Mutating a nanobody against a bacterial EthD family reductase

The starting design is a nanobody that lays its CDR2 and framework against a helical stretch of a bacterial EthD family reductase, while CDR3 runs alongside a target strand. All structures and outcomes here come from a structural model, so they are plausible predictions that no experiment has checked.

Target: MFKVIGIIKRPLGMDFDAFKTWWLTEHAPKVKQWPGLVKYTINLCTTPDQPFDGVAEVWFETRAAMDAVFDTPQGQYARAGATATASSLVILLSEEHPIVT

Starting nanobody: QVQLVESGGGLAQAGGSLRLSCAASGRTISNYEMAWFRQPPGKEREFVAAGRWSKGLTYYADSVKGRFTISRDNAKNTVYLQMNSLKPEDTAVYYCAAEDFKYSGGTLLVTYWGQGTQVTVSS

Predicted complex (target, then binder):
Amino acid sequence: MFKVIGIIKRPLGMDFDAFKTWWLTEHAPKVKQWPGLVKYTINLCTTPDQPFDGVAEVWFETRAAMDAVFDTPQGQYARAGATATASSLVILLSEEHPIVT
Amino acid sequence: QVQLVESGGGLAQAGGSLRLSCAASGRTISNYEMAWFRQPPGKEREFVAAGRWSKGLTYYADSVKGRFTISRDNAKNTVYLQMNSLKPEDTAVYYCAAEDFKYSGGTLLVTYWGQGTQVTVSS
């Protein structure tokens, strides 16, 4: 499987609970519309003082679908939302290798 | 590091037009995905428009589609937002933003922001 990994730090002045609410209720519904998405998980940090506040994982069955997602209107829309909110954003395009299932 | 300065904001009547400019210095705008965002009074900053001209793509929020146009002039290192058919709900501080649109696997992406320009639309 192939995976888009988004690593996000909240903006200055936003508390962690407000950021969690924004991600789960405002941002995630936009990502759910991505063409070719087969699974979607958000991993929130358990404490607020880590280098980032959370990690999104979006699974794709094909490399082609993963590589093209940000060229779609839905992908651009969700990325623009993260840009508007995040103080730091890292995006990885990756191939998943399950070691223990 | 790119530096961005917005201009062209001000007071407009409903149904009127304004053109915002975003002058860039330090780096060429061709190195970045360029976008406009706005922050309405008492609300969070929201997306308005983006240009990925290397891919021939432009994007608009639904609330501005058909009324606003993003463009650029590479010779002047400047991005524009043409705002037509203005509504009172378009009242906001408008921000220009530059973001690296290339993904290099684990690269920390940085968004560079301008200071913003106020747009006020009266009914």
């Amino acid at each position: 499987m192939f995976k888009v990994i988004g690593i996000i730090k909240r903006p200055l002045g936003m508390d962690f609970d407000a950021f969690k609410t924004w991600w789960l209720t405002e941002h995630a519904p936009k990502v759910k519309q991505w063409p070719g998405l087969v699974k979607y998980t958000i991993n929130l940090c358990t404490t607020p003082d880590q280098p980032f506040d959370g990690v999104a994982e979006v699974w794709f069955e094909t490399r082609a679908a993963m590589d093209a997602v940000f060229d779609t209107p839905q992908g651009q829309y969700a990325r623009a939302g993260a840009t508007a909110t995040a103080s730091s954003l890292v995006i990885l395009l990756s191939e998943e290798h399950p070691i223990v299932t | 590091q790119v530096q961005l300065v917005e201009s062209g904001g001000g007071l407009a009547q409903a149904g009127g037009s304004l053109r915002l400019s975003c002058a860039a210095s330090g780096r060429t705008i061709s190195n970045y995905e360029m976008a406009w965002f706005r922050q309405p009074p008492g609300k969070e900053r929201e997306f308005v428009a983006a240009g990925r001209w290397s891919k021939g793509l432009t994007y608009y929020a639904d609330s501005v589609k058909g009324r606003f146009t993003i463009s650029r002039d590479n010779a002047k290192n400047t991005v524009y937002l043409q705002m037509n058919s203005l509504k009172p709900e378009d009242t906001a501080v408008y921000y220009c933003a530059a973001e690296d649109f290339k993904y290099s696997g684990g690269t920390l992406l940085v968004t560079y922001w301008g200071q913003g320009t106020q747009v006020t639309v009266s009914s």

Numbering is sequential along each chain, not by an antibody scheme. Nanobody R52 and K55 form salt bridges with target D71, and nanobody E33 and E99 with target R79. Framework F37, F47 and W113 cover target A80, T83 and A84, while CDR3 L109 pairs backbones with target L89. Mutations are always in the nanobody, and each mutant is built on and compared with the template, the best design so far.

E99T/T107G changes two CDR3 residues: E99 bridges to target R79 and hydrogen-bonds to T83, while T107 grazes target V90. The pair is predicted to be helpful and becomes the template. T99 only brushes target T83, but G107 gains a backbone hydrogen bond with target I91. Better strand pairing may outweigh the lost salt bridge, though either mutation could be responsible.

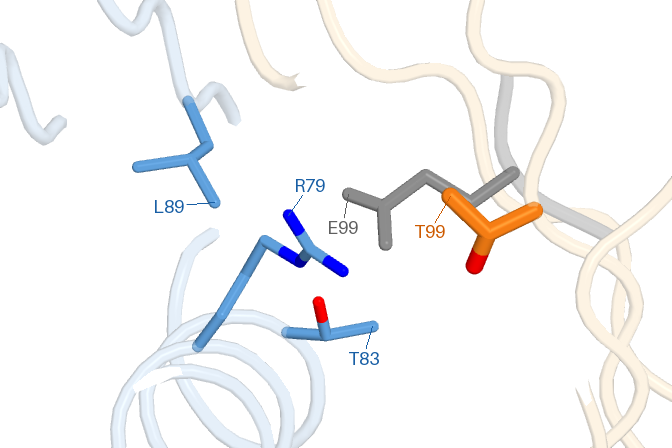
E99T beside target R79, T83 and L89, with the old side chain gray, the new one orange and target residues blue. Dashes in these pictures mark polar contacts in a single prediction; the description keeps to bonds found in a majority of the models.

T28G/G107I alters a CDR1 threonine with no lasting contact and the glycine bonded to target I91. The prediction is that this is harmful. G28 stays off the target, and I107 keeps the bond while packing on target L93, so the contacts don't explain the setback.

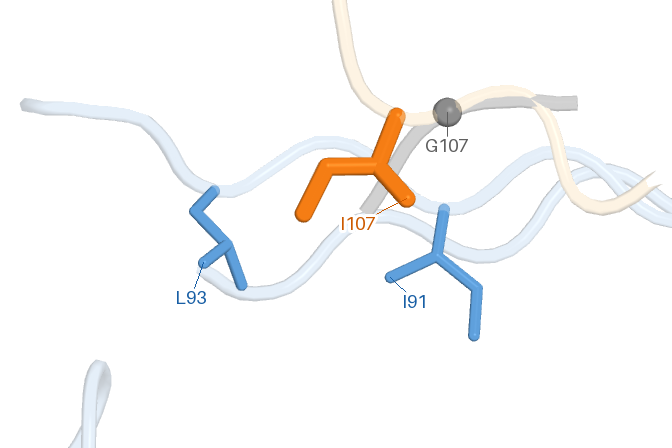
G107I with target I91 and L93.

In G105K/L109F, the glycine has no regular partner, whereas the leucine rests against target R79, L89 and I91. This combination is predicted to be harmful. The model cannot place the mutant reliably; either larger side chain might disturb CDR3.

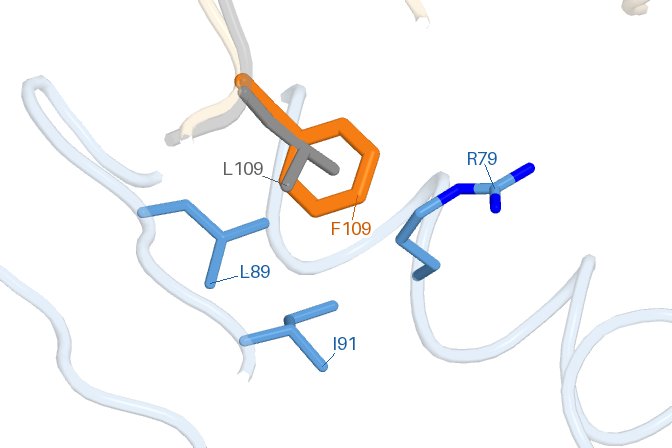
L109F among target R79, L89 and I91.

R52L/L57K moves to CDR2, where the template's R52 sits near the like charge of target R79 and L57 lies on target D71. It is predicted to be very harmful. No dependable binding arrangement emerges, so the cause, and each mutation's share, remain unclear.

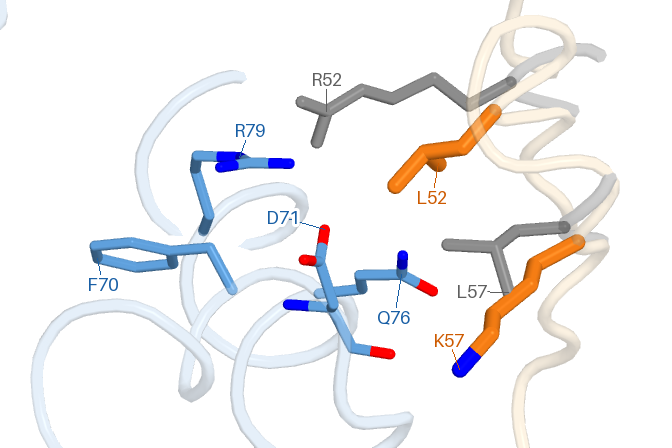
R52L/L57K laid onto the template's pose, with target F70, D71, Q76 and R79.

G106F/L109V replaces a glycine that skims target I91 and the leucine touching target R79, L89 and I91. Together they are predicted to be harmful. Placement is again uncertain, perhaps because the loop's shape changes.

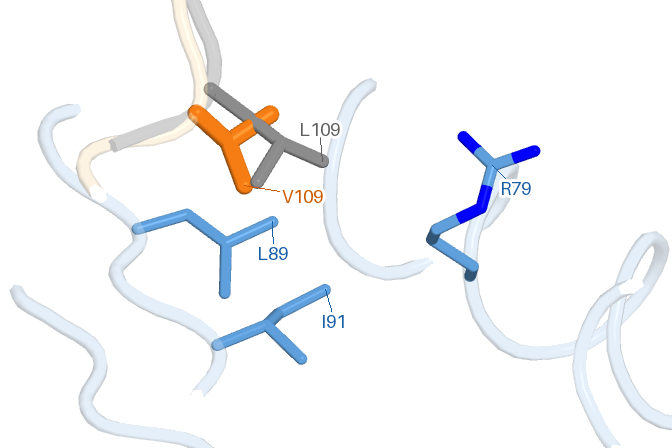
L109V near target R79, L89 and I91.

L108F enlarges a CDR3 residue in light contact with target S88, L89 and V90. The change is predicted to be helpful and is carried forward. F108 lightly touches target I91 and L92 instead. The ring may suit the strand's surface better, but such faint contacts explain little.

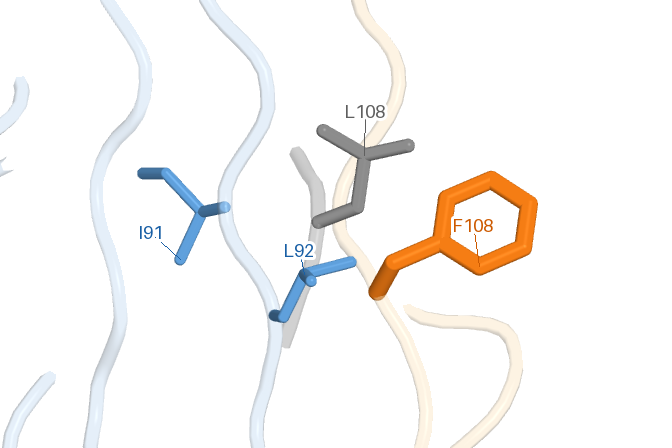
L108F with target I91 and L92, the old nanobody laid onto the new pose.

Y59F/S104N changes a CDR2 tyrosine that packs on target Q76 and hydrogen-bonds to R79, plus a CDR3 serine that just reaches target L93. Predicted to be very helpful, this pair joins the template. The nanobody shifts, setting F59 against target D71, P73 and Q76, and N104 against target D67. Framework F37 trades target T83 for A80, F47 gains target Q76, and nanobody R52 approaches target R79. Losing the hydroxyl may let the ring settle against the helix, although neither mutation is tested alone.

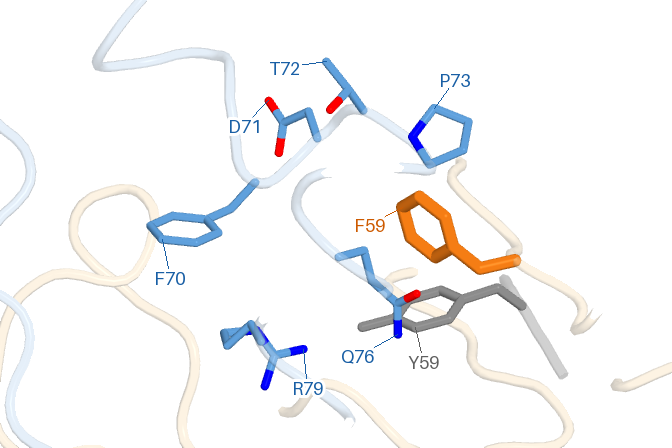
Y59F with target F70 through P73, Q76 and R79.

N104S/L109F removes the asparagine lying on target D67 and the leucine against target R79, L89 and I91. The result is predicted to be very harmful. S104 only brushes the target and nanobody F101 loses target F70, yet F109 keeps the leucine's contacts. Both mutants containing F109 fare badly, hinting that the ring is too bulky, but the reversion could also matter.

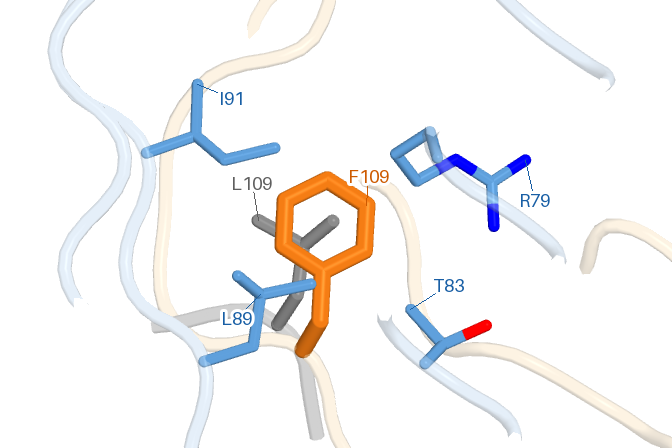
L109F beside target R79, T83, L89 and I91.

L109V by itself shortens that same leucine, which spans target R79, L89 and I91. It is predicted to be harmless, with no gain, so the template keeps leucine. V109 retains the backbone bond and strand packing but lets go of target R79. Nanobody E33 gains a hydrogen bond to target Q76, and N104 leaves target D67. The strand contacts seem sufficient, which casts suspicion on G106F in the earlier pair.

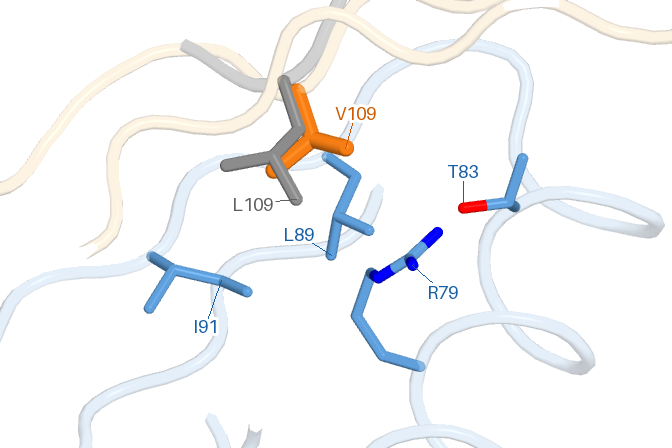
L109V with target R79, T83, L89 and I91.

G106N adds a side chain where glycine passes lightly over target I91 and L93. The model predicts it to be harmful. N106 finds no stable partner, and N104 loses target D67. The loop probably needs glycine's small size or backbone freedom here.

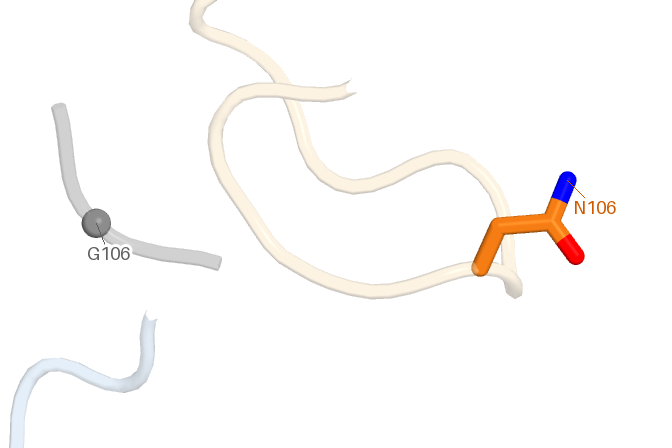
G106N, the old nanobody laid onto the new pose, with no target residue near enough to draw.

F101M swaps out a CDR3 ring resting on target F70 and R79. This is predicted to be harmless but is not adopted. M101 keeps only target R79, and N104 loses target D67. New packing and a hydrogen bond between nanobody E33 and target Q76 may compensate.

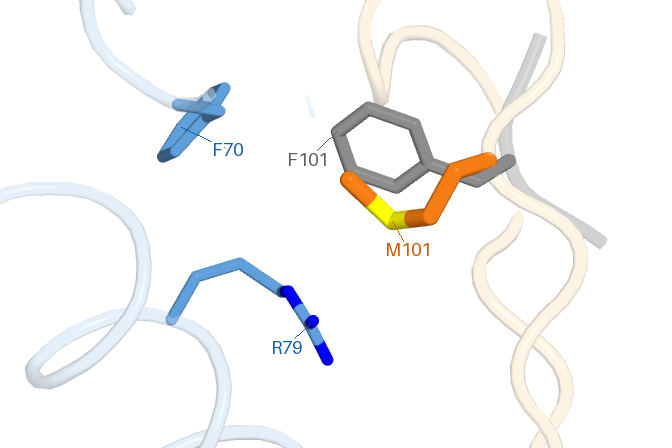
F101M next to target F70 and R79.

L57N/G106D puts polar groups in place of the leucine on target D71 and the glycine skimming target I91 and L93. The effect is predicted to be very harmful. N57 hardly reaches target D71 and Q76, and D106 holds no contact. Nanobody F47, F59 and N104 lose target Q76, D71 and D67 respectively, while F37 and E44 pick up target T83 and M14. Looser helix packing and the missing glycine may both contribute.

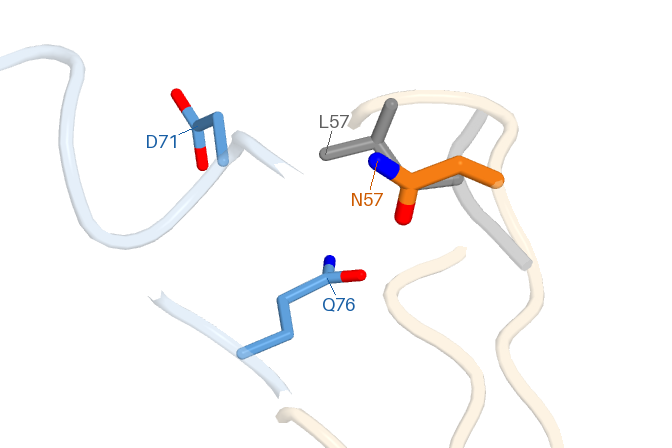
L57N with target D71 and Q76.

T99D places an acid where threonine grazes target R79 and T83. It is predicted to be harmful, even though D99 forms a salt bridge with target R79 and F108 reaches target F52. Nanobody N104 and W113 lose target D67 and A84. Stripping water from the carboxylate may cost more than the bridge returns.

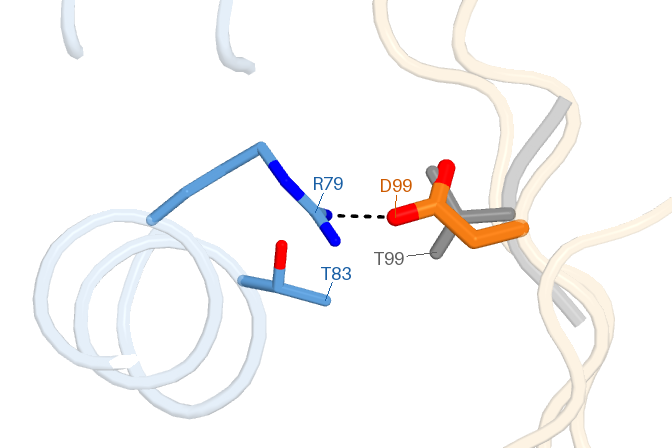
T99D beside target R79 and T83.

G107M/L109I changes both residues that pair backbones with the target strand, at I91 and L89 respectively. This mutant is predicted to be very harmful. Both bonds survive and M107 packs on target I91, but I109 misses target R79, and nanobody F101 and N104 lose target F70 and D67. Similar losses were tolerated earlier, so loop strain may be the better explanation.

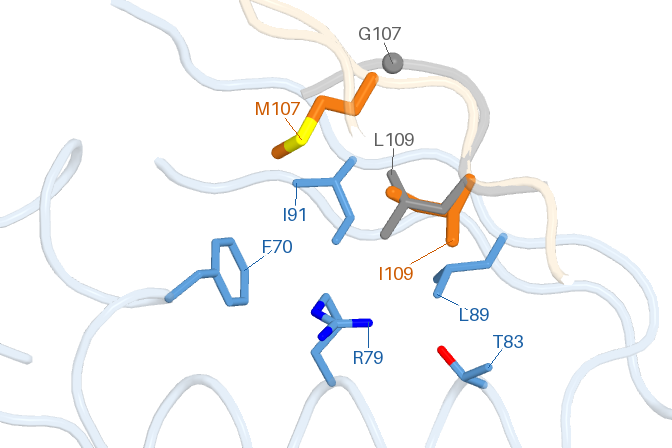
G107M/L109I with target F70, R79, T83, L89 and I91.

F59M/Y103V replaces the ring on target D71, P73 and Q76 and a CDR3 tyrosine that brushes target L93. These mutations are predicted to be harmful. The nanobody moves, leaving M59 on target Q76 and Y77 and V103 without a steady partner. Nanobody E33 gains target Q76, but F47 loses target Q76 and Y77, and F37 slips from target A80 back to T83. A flexible methionine may seat the helix less well than a flat ring.

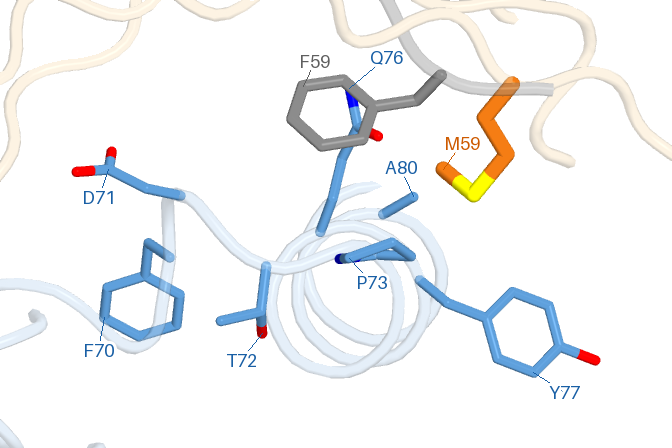
F59M with target F70 through P73, Q76, Y77 and A80.

N31D adds a charge at a CDR1 position with no persistent target contact. It is predicted to be harmless, and the template stays unchanged. D31 also has no steady partner, which probably explains the indifference.

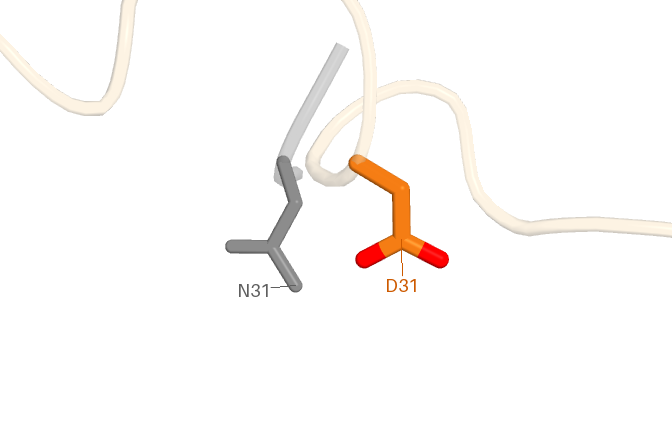
N31D, with no target residue close enough to show.

The best design overall is Y59F/E99T/S104N/T107G/L108F, predicted to be far better than the start, with a confidently modelled interface.

Final nanobody: QVQLVESGGGLAQAGGSLRLSCAASGRTISNYEMAWFRQPPGKEREFVAAGRWSKGLTFYADSVKGRFTISRDNAKNTVYLQMNSLKPEDTAVYYCAATDFKYNGGGFLVTYWGQGTQVTVSS

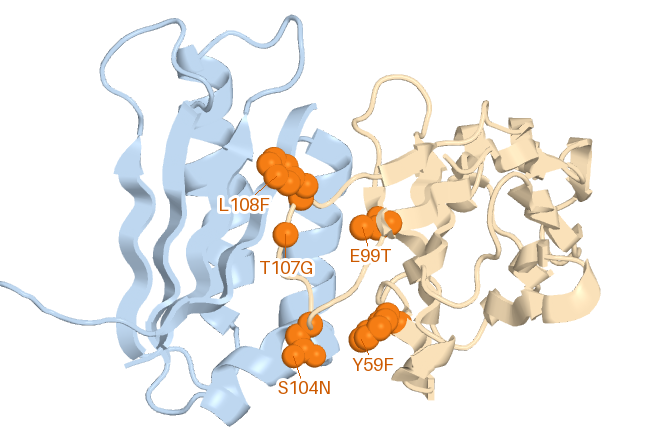
The final complex, with the target pale blue, the nanobody pale orange and side chains that differ from the start as orange spheres.

Along the target's helical face, the predictions favor hydrophobic cover from nanobody F37, F47, L57, F59 and W113, with R52 and K55 meeting target D71 and E33 meeting target R79. Along the strand, they favor backbone pairing from nanobody 107 and 109 to target I91 and L89, with phenylalanine at 108 and leucine or valine at 109. Position 101 accepts phenylalanine or methionine, and N104 is favored in company with F59.

The clearest things to avoid are aspartate at 99 and replacing G106. Paired mutations also argue, less directly, against bulk at 107, phenylalanine at 109 and polar residues at 57. An added salt bridge or packing contact does not by itself improve predicted binding to this target.